The target was pyridoxamine 5'-phosphate oxidase from Streptomycetaceae.

Target sequence: MEETSGTQDAGGPAEGAARAGCPDGIRRALAEHTTVTLAYADEDGPQACAVLYAAGTTPDGAPALYFVTAAHTRHGRALGRPGARAAFTVQRDGQEWSGLRGVQGRGGCRPLSGAERDAGWRAYTARFPFVAADDRLRAALERTALWELRPDWLRLIDNAQGFGHKEEWGV

Starting minibinder sequence: GLTEKINAVIDGILKVLEEVEEPDPEMESALQRFIMLFKYLSDNPDNEAARQRAYEALQENYAEVKRLKAEIEAQ

Modelled complex:
Amino acid sequence: MEETSGTQDAGGPAEGAARAGCPDGIRRALAEHTTVTLAYADEDGPQACAVLYAAGTTPDGAPALYFVTAAHTRHGRALGRPGARAAFTVQRDGQEWSGLRGVQGRGGCRPLSGAERDAGWRAYTARFPFVAADDRLRAALERTALWELRPDWLRLIDNAQGFGHKEEWGV
Amino acid sequence: GLTEKINAVIDGILKVLEEVEEPDPEMESALQRFIMLFKYLSDNPDNEAARQRAYEALQENYAEVKRLKAEIEAQ
């Protein structure tokens, strides 16, 4: 437990934003992965899916996960329903318990448009440059929708820092 | 050659994905697997064995998206 023992981050909020700073340890852990498992509810009950994602910071400085999935379908309407929250996890496969490391969280999902979409797309293609490099793939993914999951709660588990080590952030 | 075969399968997959109006979670997973195969090709541009493996996986992904599209349309 060395996220400054729960005391306030001396550095304050992330630069360019009004929001309190998500701890660097959590931001780093989010950036270490390329696949997130999302969990959400629809009319058939609980659903889960894995998507490629890029970790980033919104223009207002909040942590964000950017990903591509359908927007104007039963799936997309359930994922982005106003007031709904998706849960998620990111971790490496095949971890030994003594080195278990991963992030879980919750937040709202929405498809992006305009300047927010352009910023998210830049983050996504920076993480996955092959998407921008192939015109066919780029066009296909641009037709699908660029989404933002904005966490309102995050938890890092990192047993390498001691059994049961946790760091949390929330709004 | 192999490049032409890869491009033809990619084009086929993209056409199927474009034609599905109401993808379900299984089709969304198939899209993510397709993107991962693209990444694998991008990461291995000079590796002929890797490119052959990617081609075989793309053929499976193509069969998968066609089957899923048919199932969605039958609902």

All structures and binding effects here were computed rather than measured, and experiments might show otherwise.

The first variant changed binder Glu28 to Lys and Leu31 to Phe, both in helix 2. Glu28 had hydrogen-bonded to target Thr69 and the Ala70 backbone while resting against Ala70 and His75, and Leu31 had only grazed target Leu141. The pair was predicted to impair binding severely, so the starting design remained the baseline. No reliable bound structure emerged. Lysine could not have accepted hydrogen bonds as glutamate did, a plausible cause, although neither mutation was tested alone.

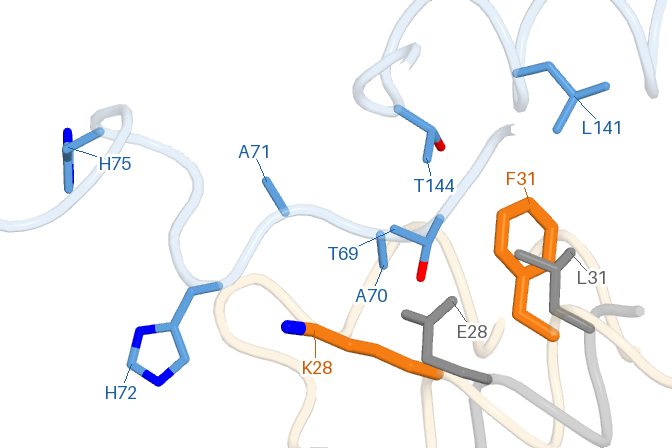
Binder Glu28 to Lys and Leu31 to Phe, with old side chains in gray, new ones in orange, and target residues including Thr69, Ala70, His75 and Leu141 in blue. In every panel, a dashed line is a polar contact in that particular model; the discussion ignores those that don't recur across predictions.

Binder Glu22 to Leu, in the loop, was paired with Phe38 to Leu in helix 2. Glu22 had brushed target Thr73, while Phe38 had lain against target Phe130, Asp134 and Leu137. Predicted binding was essentially unchanged, and neither mutation was kept. Leu22 reached target Arg143, and Leu38 retained only target Phe130. The binder also shifted, bringing its Leu14 onto target Leu137 and drawing away from target Thr73 and His75, so gains and losses may have cancelled.

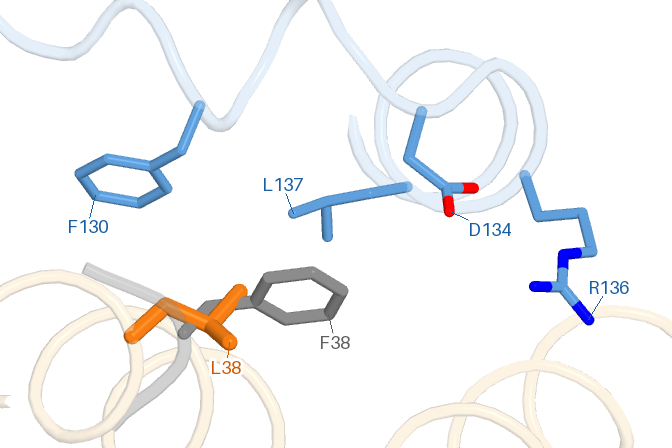
Binder Phe38 to Leu beside target Phe130, Asp134, Arg136 and Leu137.

In helix 2, binder Ile35 to Leu altered a residue that had contacted target Leu52, Phe130 and Leu141. This mutation was predicted to improve binding and entered the baseline. Leu35 settled against target Leu137 and Leu141. Since the two side chains are equal in size and similarly hydrophobic, the gain probably came from shape, or from leucine's greater preference for a helix.

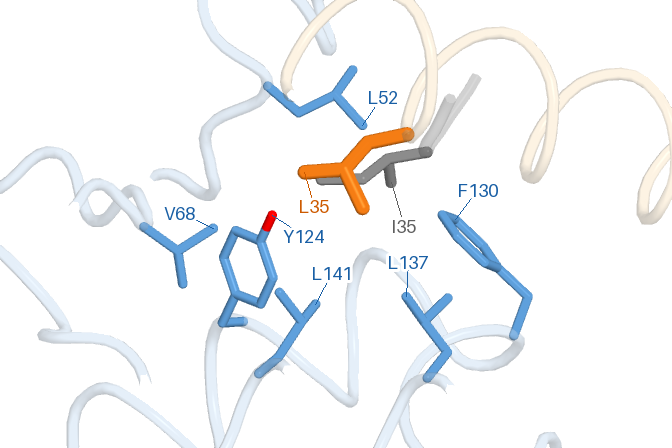
Binder Ile35 to Leu among target residues including Leu52, Phe130, Leu137 and Leu141.

The next variant combined binder Asp24 to Thr, in the loop, with Leu31 to Phe. Neither old residue had a persistent target contact in the baseline. Together they were predicted to improve binding, and both were carried forward. Phe31 reached target Leu141, whereas Thr24 still had no stable partner. The larger ring likely filled hydrophobic space, though an effect of Thr24 on the loop could not be excluded. The result also pointed to binder Lys28 as the likelier problem in the first variant.

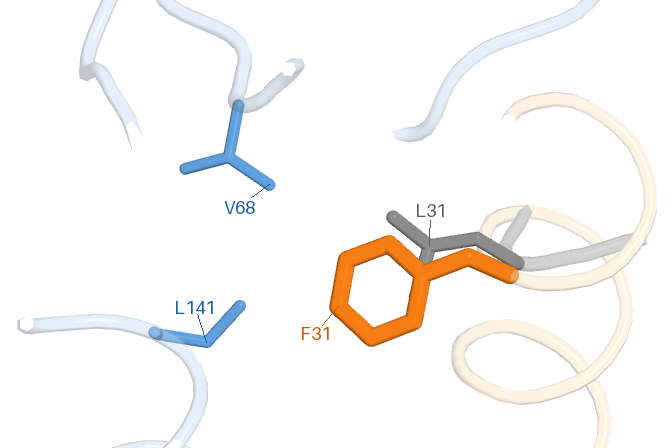
Binder Leu31 to Phe with target Val68 and Leu141.

Binder Leu35 to His replaced a side chain that by then rested on target Leu137. The change was predicted to impair binding greatly, and leucine stayed. The binder could not be placed on the target with confidence, leaving no new contacts to interpret. A polar imidazole was probably costly to bury among the target's leucines.

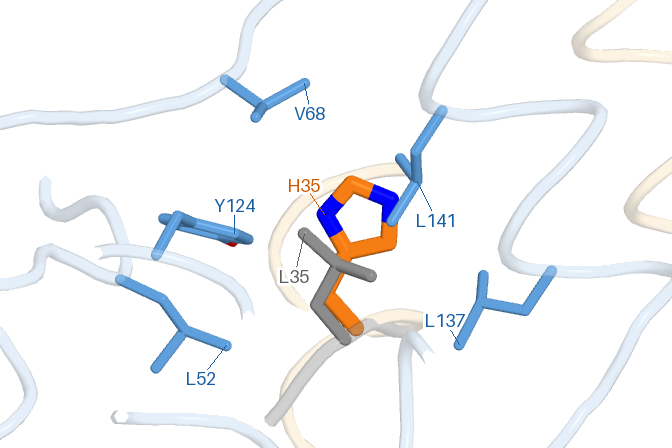
Binder Leu35 to His with target Leu52, Val68, Tyr124, Leu137 and Leu141.

Binder Asp46 to Asn removed a charge from a loop residue with no lasting target contact. It made little difference to predicted binding and was not adopted. Asn46 likewise stayed clear of the target, suggesting that this charge mattered little to the interface.

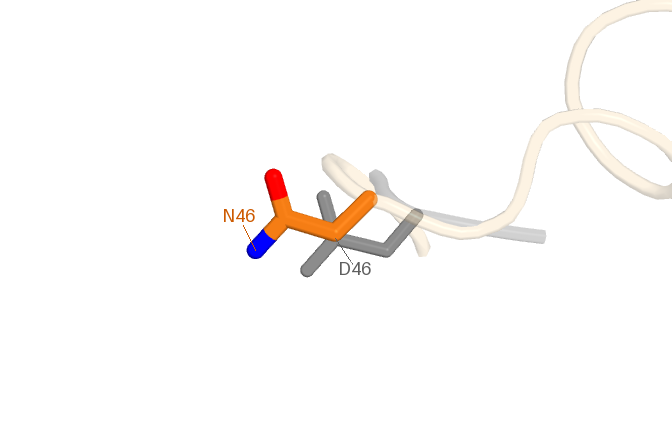
Binder Asp46 to Asn, with no target residue near enough to draw.

Binder Gln32 to Gly and Ser42 to Ile came together in helix 2. Gln32 had leaned on target Val51 and hydrogen-bonded to the backbone of Leu52 and Val68, while Ser42 had touched target Phe130. The variant was predicted to impair binding sharply and was dropped. Ile42 still met target Phe130, but Gly32 held no stable contact, and binder Pro23 left target Thr73. Losing the glutamine's hold on the target strands seemed the likeliest cause, perhaps compounded by glycine weakening the helix, although Ile42 could have contributed.

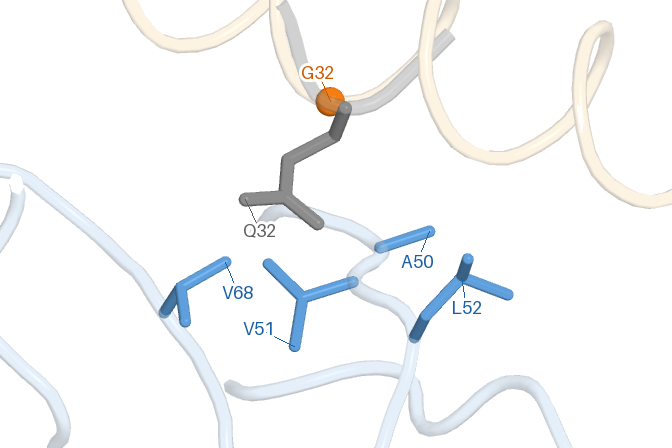
Binder Gln32 to Gly beside target Ala50, Val51, Leu52 and Val68.

Binder Leu35 to Phe put an aromatic ring where leucine had contacted target Leu137. This was predicted to impair binding, so the baseline stood. Phe35 touched target Leu137 and Leu141, and binder Lys39 gained contact with target Leu52, but binder Gln32 lost its hydrogen bond to that residue's backbone. The ring may have been too bulky, adding packing at the expense of a neighbouring polar interaction.

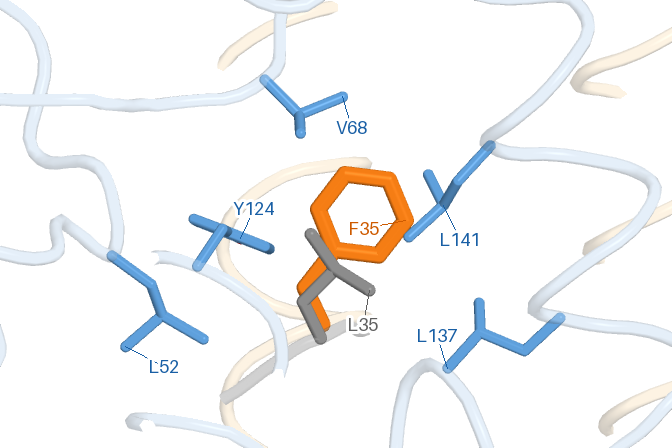
Binder Leu35 to Phe with target Leu52, Val68, Tyr124, Leu137 and Leu141.

Another variant joined binder Pro23 to Ser, in the loop, with Phe34 to Val in helix 2. Pro23 had rested on target Thr73, and Phe34 had only skimmed target Leu137. These mutations were predicted to impair binding and were discarded. Ser23 kept the contact with target Thr73, while Val34 had no steady partner. The contacts did little to explain the result; a looser loop or poorer packing within the binder was possible.

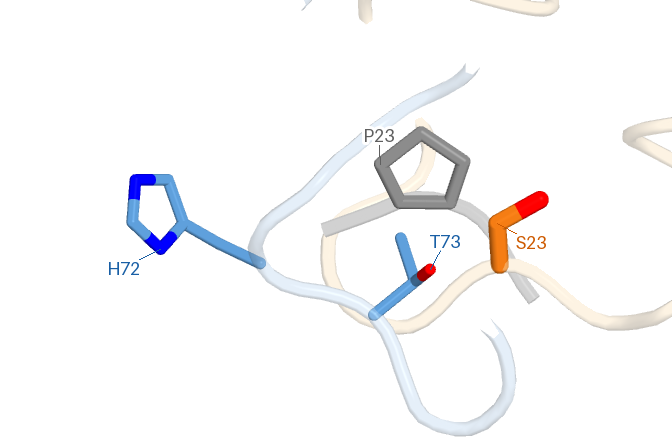
Binder Pro23 to Ser near target His72 and Thr73.

Binder Ile10 to Gln, in helix 1, accompanied Phe38 to Trp. Ile10 had lain against target Arg136, and Phe38 against target Phe130, Asp134 and Leu137. The combination was predicted to improve binding and became the baseline. Gln10 hydrogen-bonded to target Arg136, and Trp38 reached the same arginine while keeping the old ring's partners. Binder Asp11 and Phe31 gained packing against target Arg136 and Val68, respectively, while binder Asn7 lost a hydrogen bond to that arginine and binder Leu35 left target Leu137. Fuller enclosure of the arginine may have helped, but the credit could not be divided between the mutations.

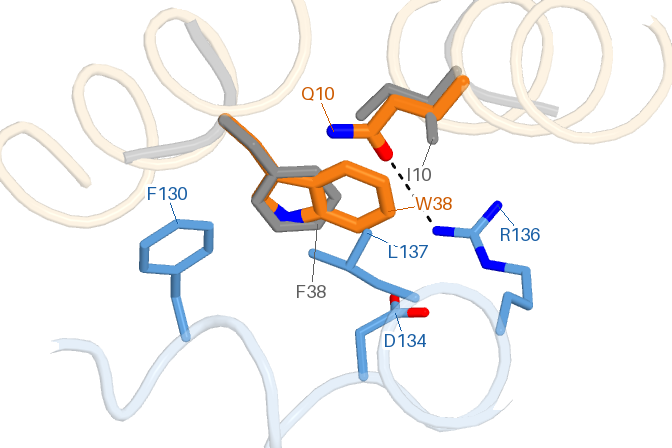
Binder Phe38 to Trp and Ile10 to Gln with target Phe130, Asp134, Arg136 and Leu137.

Binder Asp11 to Pro, in helix 1, was tried with Ser42 to Asn. Asp11 had packed against target Arg136 and formed a salt bridge with it, and Ser42 had contacted target Phe130. The pair was predicted to impair binding and was not retained. Both new residues touched the same partners, but the salt bridge disappeared. Binder Gln10 and Leu14 gained contacts with target Asp134 and Leu137, while binder Glu28 and Phe31 lost those with target His75 and Val68. The missing charge and proline's distortion of the helix were plausible causes, with the role of Asn42 unresolved.

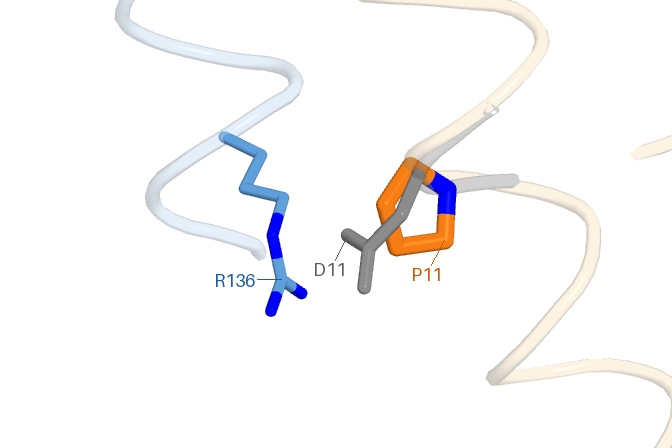
Binder Asp11 to Pro beside target Arg136.

Binder Glu28 to Gln neutralized a side chain that had hydrogen-bonded to target Thr69 and rested on His75. Predicted binding stayed about level, and the baseline kept glutamate. Gln28 preserved those interactions and added a hydrogen bond to the backbone of target Ala70. Shape and hydrogen bonding therefore appeared to matter more here than negative charge.

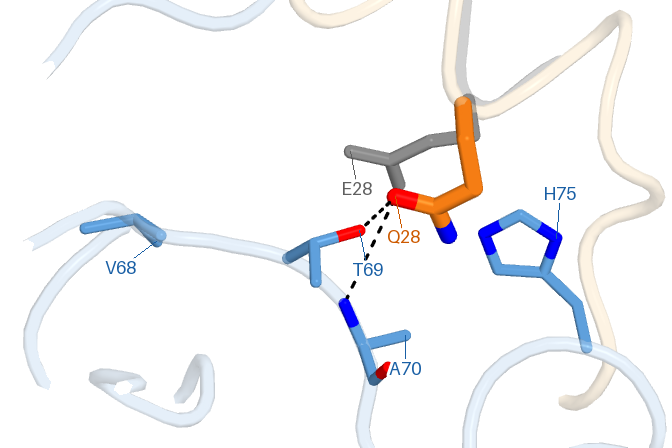
Binder Glu28 to Gln with target Val68, Thr69, Ala70 and His75.

In helix 1, binder Glu18 to Gln changed the salt-bridge partner of target Arg143. No appreciable change in binding was predicted, and the mutation was left out. Gln18 made only glancing contact with the arginine. The bridge probably contributed little, as often happens when water competes for a charged pair.

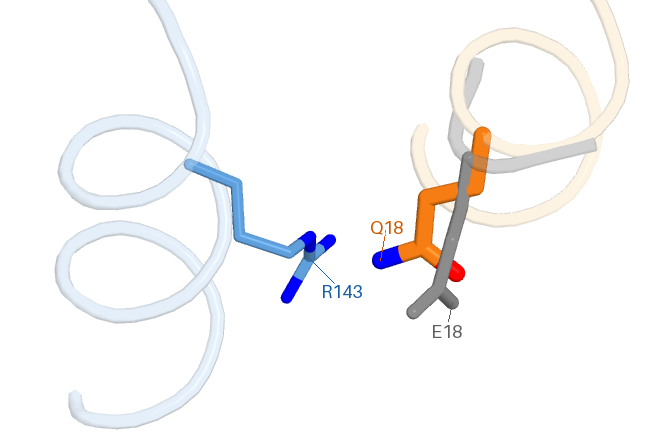
Binder Glu18 to Gln beside target Arg143.

Binder Glu22 to Asn was combined with Phe31 to Glu. In this baseline, Glu22 had formed a salt bridge with target Arg77, and Phe31 had nestled against target Val68 and Leu141. The variant was predicted to impair binding and was set aside. Neither new residue maintained a target contact. Replacing a ring with a carboxylate beside hydrophobic residues was probably the larger cost, though the lost salt bridge was not assessed alone.

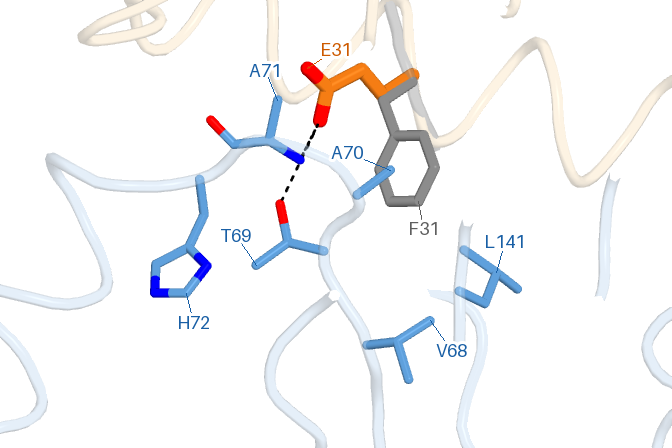
Binder Phe31 to Glu with target residues including Val68, Ala70 and Leu141.

Binder Glu18 to Asp and Glu22 to Asp shortened the side chains that had formed salt bridges with target Arg143 and Arg77, respectively. Binding was predicted to remain much the same, and the baseline was unchanged. Asp18 kept its bridge, while Asp22 lost its own and merely brushed target Thr73 and Arg74. The bridge to target Arg77 thus seemed dispensable, which further implicated binder position 31 in the preceding variant.

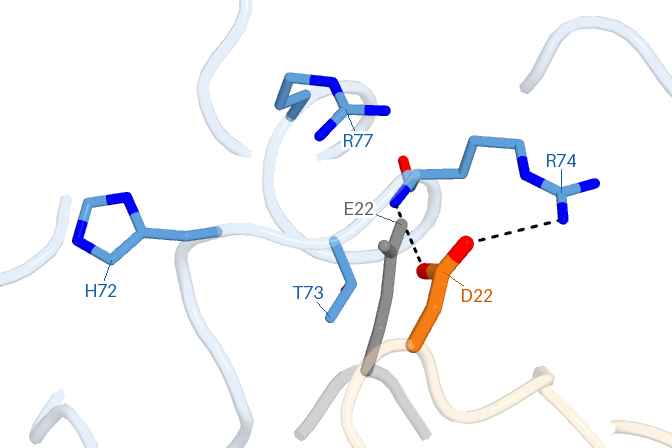
Binder Glu22 to Asp near target His72, Thr73, Arg74 and Arg77.

The best design overall carried Ile10 to Gln, Asp24 to Thr, Leu31 to Phe, Ile35 to Leu and Phe38 to Trp. Together these mutations were predicted to improve binding greatly over the start, and the interface was modelled with confidence.

Final minibinder sequence: GLTEKINAVQDGILKVLEEVEEPTPEMESAFQRFLMLWKYLSDNPDNEAARQRAYEALQENYAEVKRLKAEIEAQ

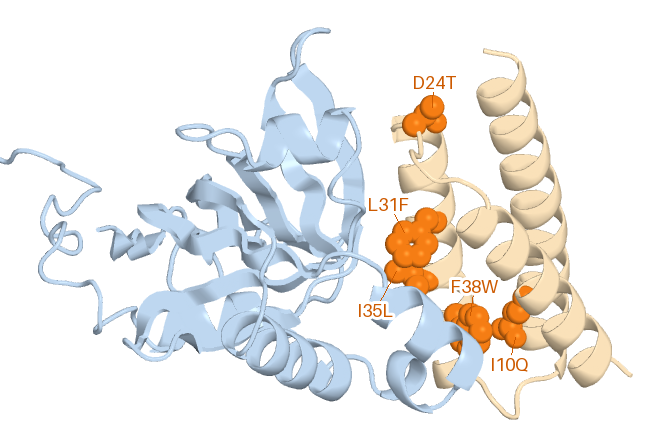
The whole final complex, with the target pale blue, the binder pale orange and side chains that differ from the start as orange spheres.

The predictions favored a binder whose helix 2 presented a fitted hydrophobic face: Phe31 against target Val68 and Leu141, Leu35 against target Leu141, and Trp38 against target Phe130, Asp134, Arg136 and Leu137. Only leucine at binder position 35 was shown to help on its own, since both aromatics arrived with another mutation. Around this face, the predictions favored binder Gln32 bonding to the target's strand backbone, Glu or Gln at binder position 28 for target Thr69, and binder Gln10 and Asp11 engaging target Arg136. The salt bridges to target Arg77 and Arg143 appeared optional. The clearest things to avoid were polar or bulky rings at binder position 35. Paired mutations also argued against giving the binder lysine at 28, an acid at 31, glycine at 32 or proline at 11, and against replacing its Pro23 and Phe34 together.